# Substitutions in a nanobody directed at the glycine cleavage system H protein of Salinibacter ruber

Target, the S. ruber H protein: MDTPDDLYYTDDHEWLRVENGTATVGITDFAQSELGDIVFVELEPEGTKLGQDDIFGTVEAVKTVSELYMPVGGTITAINTELELSPEVVNEDPYGDGWMIEIELAAPDEAEELMGADAYAEVT

Starting nanobody: QLQLVESGGGLVQAGGSLRLSCTASGSDYDLGWFRQGPGKEREFVAVISRSGGYTYYVDSVKGRFTISRDNAKNTLYLQMNSLKSEDTAVYYCAALRPLLRTPEYWGKGTRVTVSS

Predicted complex (target, then binder):
């Protein structure tokens, strides 16, 4: 599943699944394939309040650490704790078990300004 | 539209030092240095994350070059020590999308010539 039609996407290769004032955030199948094997993921804890484009974590692939940025503003309500021991799940199931954070949206309209699947496919 | 302006290039003897600067106003980007030697493709030199917390270097410059940024001054630096003739190149500042570090904006470049 390369680019699910029911998600929002950013130019930084994050995906967002919006449900009832909340959202789940991860990185795309394209991004994980370009990064290669992911060996470490660190995330801001539950309760952290972040604006759009604030850093919510880091991802480490073999030769580099990249910072992860909020696609929209929100408060972290859950983190995927499986990624501490099994970061490779991001490679294996980026849209499912490889999710990173769940947030309560500060401004739900921000998500509507993001790309859909067709627009994202044009930048990859 | 982000503007990138490099400075600090020049002629230097092997073993010498030089410091490059790049002004990158309004940037929420990872920033990097690339270089292009005579007859060669442009190559990665170093990158620093938006926060300044993570840096990475091509192997040939590790221990000799230091990338840094001052976000209050919107300025990227490359301190180049123990210069070698193979470091001769045009050095480019670049603004990189986070995560995959895809270059989006480039400076015009500044020339560094290392004489033996």
């Amino acid at each position: 599943m390369d680019t699910p039609d029911d998600l929002y996407y950013t130019d930084d290769h994050e995906w967002l699944r919006v449900e009832n004032g909340t959202a789940t955030v991860g990185i795309t199948d394209f991004a994980q394939s370009e990064l290669g094997d992911i060996v470490f993921v660190e995330l801001e804890p539950e309760g952290t309040k972040l604006g759009q484009d604030d850093i919510f974590g880091t991802v480490e692939a073999v030769k580099t650490v990249s910072e992860l940025y909020m696609p929209v503003g929100g408060t972290i309500t859950a983190i995927n704790t499986e990624l501490e021991l099994s970061p490779e799940v991001v490679n294996e199931d980026p849209y499912g078990d490889g999710w990173m954070i769940e947030i309560e949206l500060a401004a739900p309209d921000e998500a509507e300004e993001l790309m859909g699947a067709d627009a994202y496919a044009e930048v990859t | 539209q982000l503007q990138l302006v490099e400075s600090g290039g020049g002629l230097v003897q092997a073993g010498g030092s030089l410091r490059l600067s790049c002004t990158a106003s309004g940037s929420d980007y990872d920033l990097g240095w690339f270089r292009q030697g005579p007859g060669k493709e442009r190559e990665f030199v170093a990158v620093i994350s938006r926060s300044g917390g993570y840096t990475y270097y091509v192997d040939s410059v590790k221990g000799r070059f230091t990338i840094s940024r001052d976000n209050a001054k919107n300025t990227l630096y490359l301190q180049m020590n123990s210069l070698k003739s193979e470091d001769t190149a045009v050095y480019y500042c670049a603004a990189l999308r986070p995560l995959l570090r895809t270059p989006e904006y480039w400076g015009k470049g500044t020339r560094v010539t290392v004489s033996s």

The site on the target centres on a strand running from T64 to Y69, which carries the acidic E67. Nearby lie a largely hydrophobic patch formed by I27, F30, A31 and L35, and loops bearing D11, D12, D53 and K63. The starting nanobody meets this surface mainly through CDR2 and CDR3. Both chains are numbered sequentially, without an antibody numbering scheme.

All structures and binding changes described here are computed predictions, not experimental observations. Each mutant is made from, and compared with, the best design so far, called the incumbent.

1. As far as predicted binding goes, S51R is strongly detrimental. In CDR2, S51 hydrogen-bonds to target E67 through its backbone and its hydroxyl. Arginine might seem suited to a glutamate, but it settles against target I55 instead, and binder S49 also loses its hold on E67. A small hydrogen-bond donor appears to matter more here than a complementary charge.

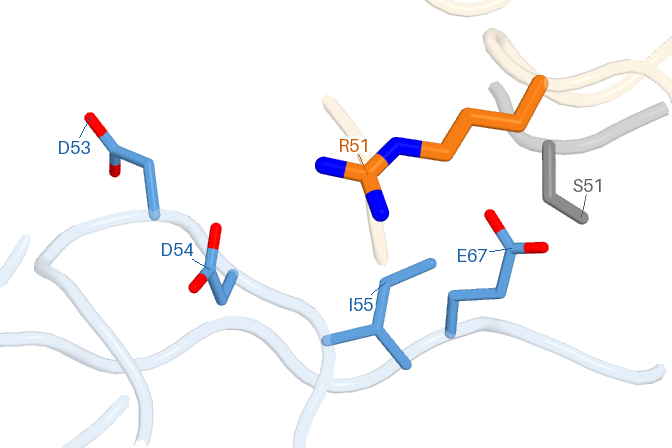
S51R near target D53, I55 and E67, with the old side chain in gray, the new one in orange and target residues in blue. In every panel, a dashed line is a polar contact in that particular model; a bond that most other predictions lack is treated as absent in the text.

2. Grafting R50S onto the incumbent greatly loosens its modelled grip on the target. Binder R50 hydrogen-bonds to the backbone of target D53 and rests against target Y69. Serine exchanges these contacts for hydrogen bonds to target E67 and Y69. The new bonds look reasonable, so the contacts alone do not explain so large a penalty.

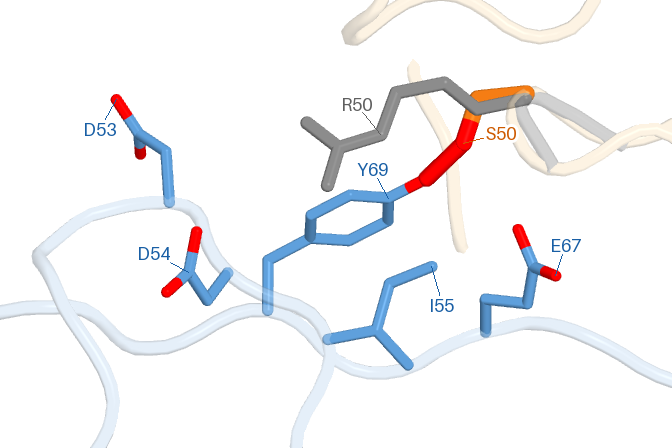
R50S beside target D53, E67 and Y69.

3. Under L99V, predicted affinity falls steeply. In CDR3, L99 lies against target I27 and L35 while its backbone hydrogen-bonds to target S66. The mutant cannot be placed reliably on the target. Valine is shorter and branches nearer the main chain, so it may be unable to reach the hydrophobic patch while preserving the backbone bond.

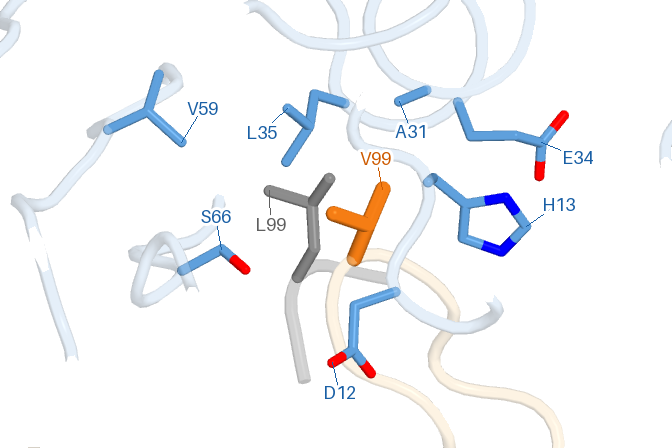
L99V among target A31, L35, V59 and S66.

4. The binder bearing R101F is expected to engage the target far less tightly than the incumbent does. R101, also in CDR3, hydrogen-bonds to target T64 and to the backbone of target V65. No dependable pose emerges for the mutant, plausibly in part because a phenyl ring has no donors to offer this stretch of strand.

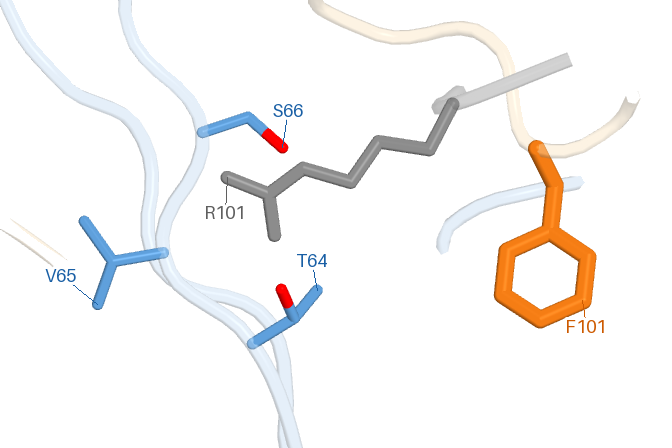
R101F laid onto the earlier design's pose, with target T64, V65 and S66.

5. Computationally, the binder carrying R50L binds unfavorably compared with the incumbent. Leucine preserves the contact with target Y69 but cannot reproduce the hydrogen bond from arginine to the backbone of target D53. The retained packing may be why leucine costs less than serine in this background.

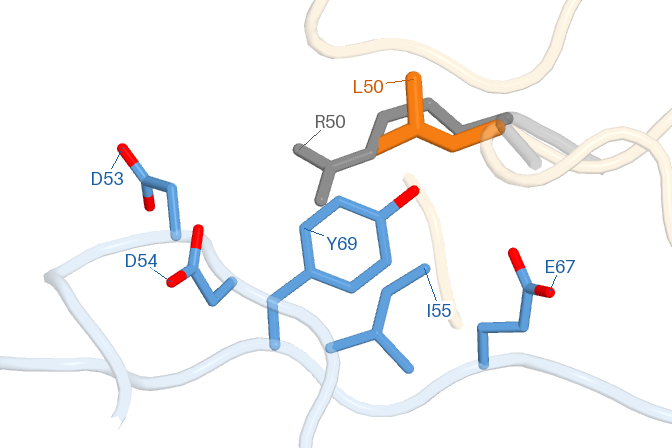
R50L beside target D53, E67 and Y69.

6. Per the model, R101W probably impairs recognition of the target. Tryptophan leans on target T64, but the hydrogen bonds that arginine makes to T64 and the V65 backbone disappear. Although the penalty is smaller than with phenylalanine, aromatic bulk seems a poor replacement for these polar contacts.

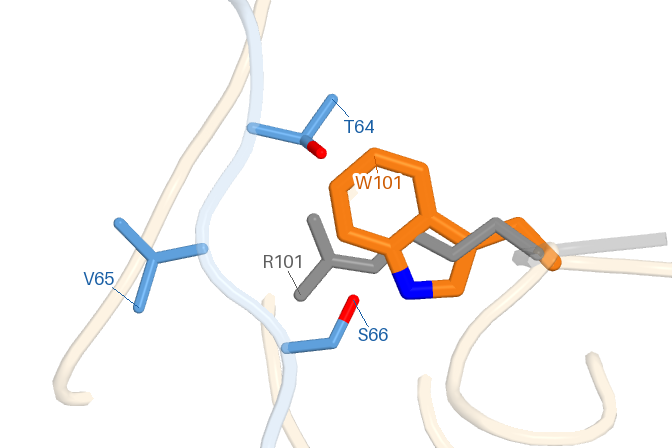
R101W next to target T64, V65 and S66.

7. For binding to the target, S51N is predicted to be highly detrimental. Asparagine gives up the serine's hydrogen bonds to target E67 and only grazes target I55. A new contact between binder R97 and target D11 does not compensate. Polarity alone appears insufficient at position 51, where the length and geometry of serine probably count.

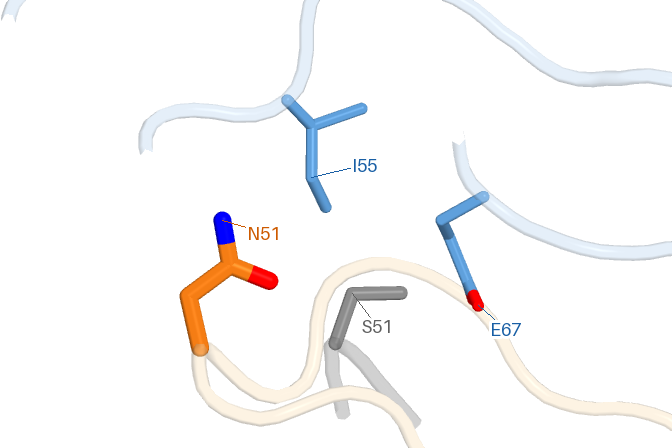
S51N with target I55 and E67.

8. Grafting Y56N onto the incumbent improves its predicted grip on the target. At the far end of CDR2, Y56 lies against target K63, which the asparagine scarcely reaches. Binder Y54 also draws away from target T58 and E67. Since contacts are lost and none is gained, they do not account for the improvement. Y56N is carried forward.

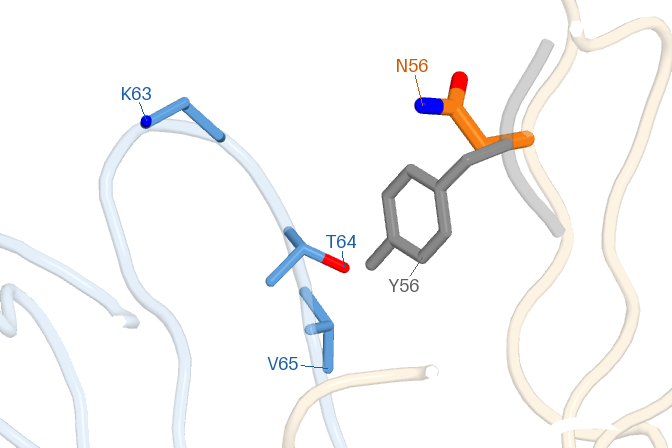
Y56N near target K63, T64 and V65.

9. Under Y54N, the computed affinity of the binder moves downward. In the incumbent, this CDR2 tyrosine covers the nonpolar side chain of target V65. Asparagine abandons that contact and hydrogen-bonds to target E67. Another bond to a glutamate already engaged by binder S49 and S51 is apparently worth less than the packing of the ring.

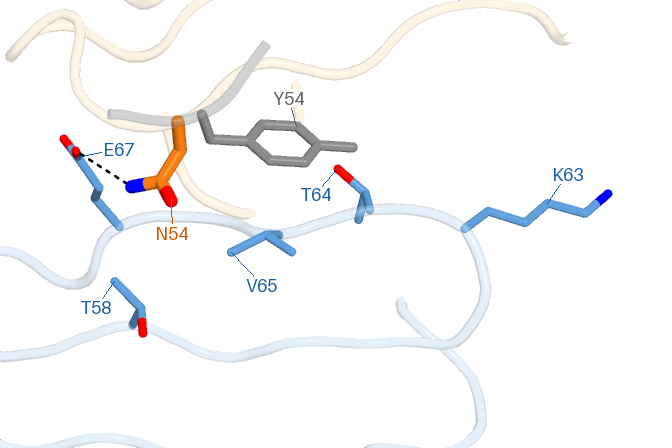
Y54N with target T58, V65 and E67.

10. The binder bearing P98F is predicted to hold the target much less tightly than the incumbent does. Binder P98 sits against target D12 and Y69, and the mutant has no well-defined bound position. Proline is compact and restrains the backbone, so phenylalanine may crowd the site, disturb the CDR3 shape that presents L99 and L100, or both.

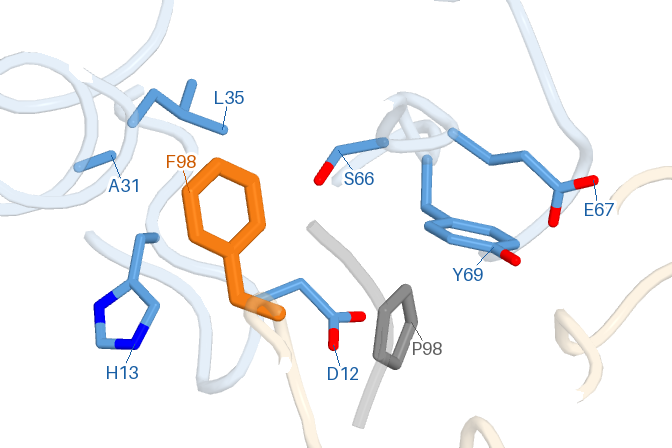
P98F among target D12, H13, S66 and Y69.

11. In the calculations, the binder carrying S49R compares very unfavorably with the incumbent. Binder S49 fits against target E67 and hydrogen-bonds to it. With arginine, the arrangement of the complex becomes uncertain. As at position 51, a likely explanation is that a long side chain cannot stand in for a hydroxyl so close to the carboxylate.

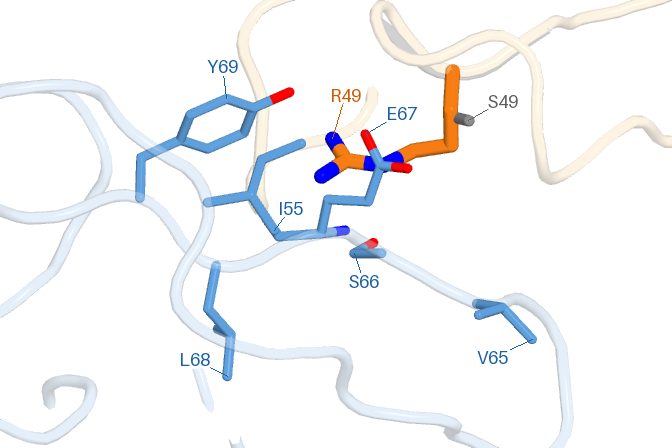
S49R laid onto the earlier design's pose, with target I55 and V65 to Y69.

12. According to the model, S51D probably impairs recognition severely. The mutant yields no trustworthy pose. Aspartate replaces a hydroxyl that bonds to target E67 with a carboxylate that would be expected to repel it. Basic, neutral and acidic replacements all fare badly, which suggests a specific need for serine at this position.

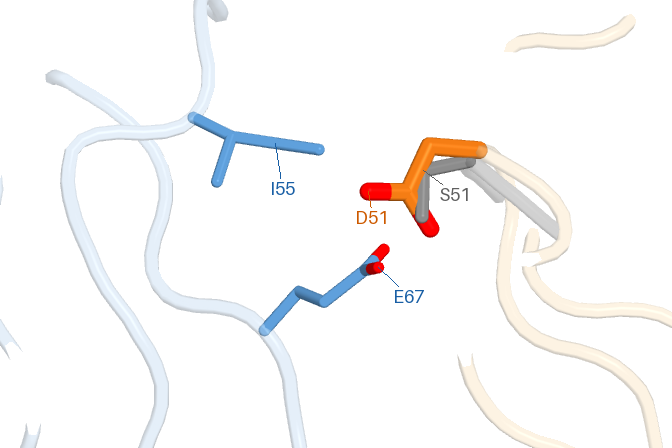
S51D laid onto the earlier design's pose, with target I55 and E67.

13. As far as modelled binding goes, D28K is beneficial. D28, in CDR1, has no persistent contact with the target, whereas lysine just reaches target D53 and Y69. With contacts this light, the gain is plausibly electrostatic, since a positive charge replaces a negative one near an acidic surface. D28K joins Y56N in the incumbent.

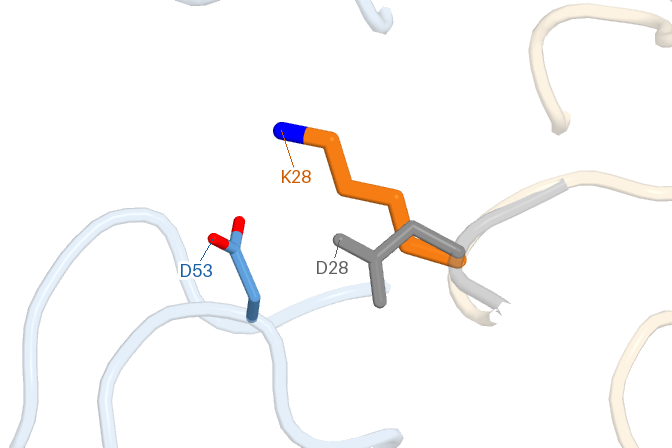
D28K with target D53.

14. Introducing Y54L into the incumbent loosens its computed grip. The tyrosine now lies on target T64 and V65, while leucine contacts target V65, S66 and E67. A hydrogen bond that the incumbent makes from the R50 backbone to target E67 is lost as well. Taken with Y54N, this suggests that the position benefits from the shape of tyrosine, which neither a small amide nor a branched aliphatic group supplies.

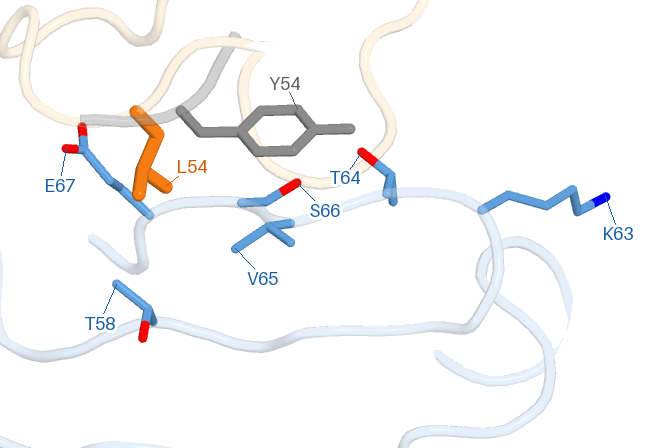
Y54L alongside target T58 and K63 to E67.

15. Under R97N, expected affinity declines. In CDR3, R97 forms a salt bridge with target D12, and asparagine trades it for a hydrogen bond to the backbone of target D11. Binder R50 also loses its hydrogen bonds to target D53 and E67. Binder D30 is no longer close to the like-charged target E67, but any relief seems too small to offset these losses.

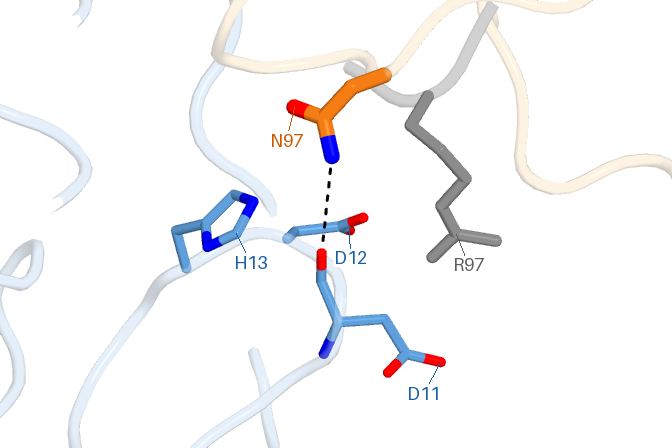
R97N next to target D11, D12 and H13.

16. The binder bearing R50G is predicted to engage the target more tightly than the incumbent does. Glycine keeps the backbone hydrogen bond to target E67 and gives up the arginine's contacts with target D53 and Y69. Binder K28 meanwhile gains a salt bridge to target D12 and settles onto Y69. Removing the arginine may free space for the lysine. Serine and leucine were tested before K28 was present, so the benefit could reflect this background, glycine itself, or both. The incumbent becomes D28K/R50G/Y56N.

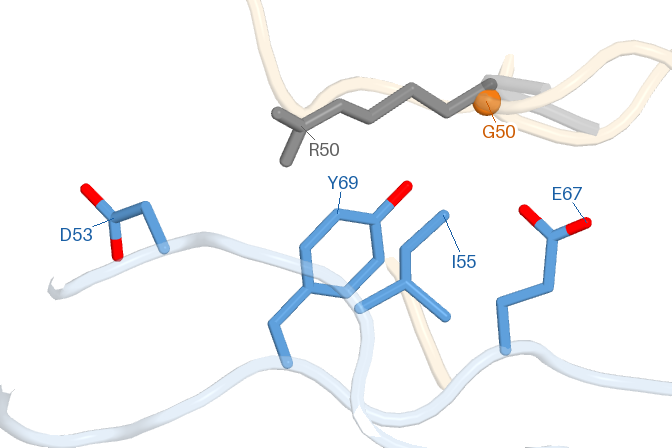
R50G with target D53, I55, E67 and Y69.

17. Computationally, the binder carrying K28R binds comparably to the incumbent. Like lysine, arginine forms salt bridges with target D12 and D53 and lies against target D53 and Y69. Either long, positively charged side chain appears to serve, and the incumbent keeps K28.

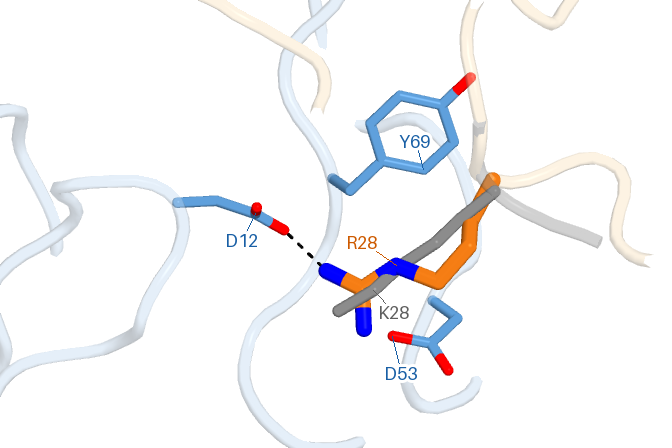
K28R with target D12, D53 and Y69.

18. Per the model, R101F in the current incumbent probably impairs recognition by a wide margin. The ring rests on target L35 and T64, and the arginine's hydrogen bonds to T64 and the V65 backbone are gone. Binder L99 gains contact with target S66, but binder L100 loses target A31 and L35. The substitution thus seems to remove a polar anchor and also to disturb the neighbouring hydrophobic contacts. R101 is retained.

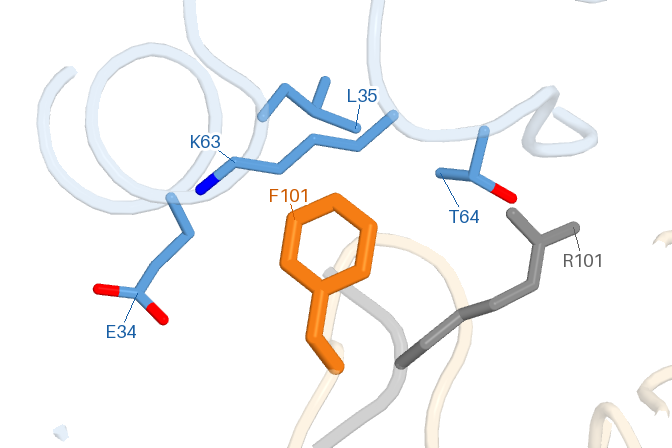
R101F with the old binder laid onto the new pose, showing target E34, L35, K63 and T64.

The best design overall is D28K/R50G/Y56N. It is predicted to bind far better than the starting nanobody, and its interface is modelled with confidence.

Final nanobody: QLQLVESGGGLVQAGGSLRLSCTASGSKYDLGWFRQGPGKEREFVAVISGSGGYTNYVDSVKGRFTISRDNAKNTLYLQMNSLKSEDTAVYYCAALRPLLRTPEYWGKGTRVTVSS

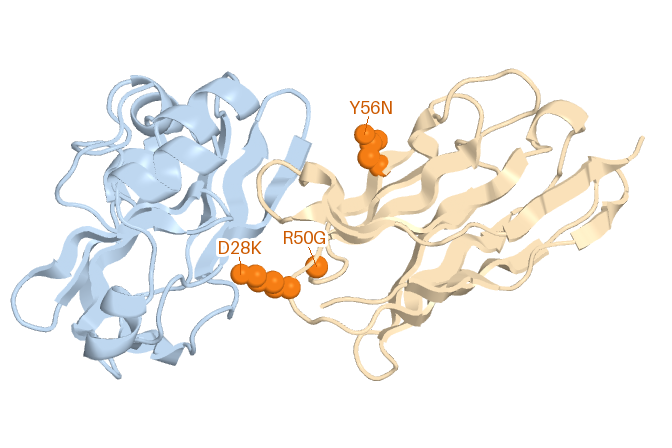
The whole final complex, with the target in pale blue, the binder in pale orange and the side chains that differ from the start as orange spheres.

The predictions favor a binder that meets the acidic loops of this target with long, positively charged side chains. Lysine or arginine at binder position 28 pairs with target D12 and D53, and binder R97 also pairs with D12. Target E67 calls for different chemistry, namely the short hydroxyl side chains of binder S49 and S51, supported by backbone hydrogen bonds from positions 50 and 51. Glycine is preferred to arginine at 50 when K28 is present, whereas in the starting background arginine is preferred to serine or leucine. Further along CDR2, the predictions favor tyrosine at 54, against target V65, and asparagine over tyrosine at 56, for reasons the contacts leave unclear.

In CDR3, the favored arrangement has a compact P98 against target D12 and Y69, L99 reaching target I27 and L35, and R101 hydrogen-bonding to target T64 and V65. Binder L100 lies across target H13 and the helical residues F30, A31, E34 and L35, although no mutant tests it directly. The predictions argue against arginine at 49, larger or charged residues at 51, loss of the ring at 54 or the charge at 97, bulk at 98, a shorter side chain at 99, and aromatic residues at 101.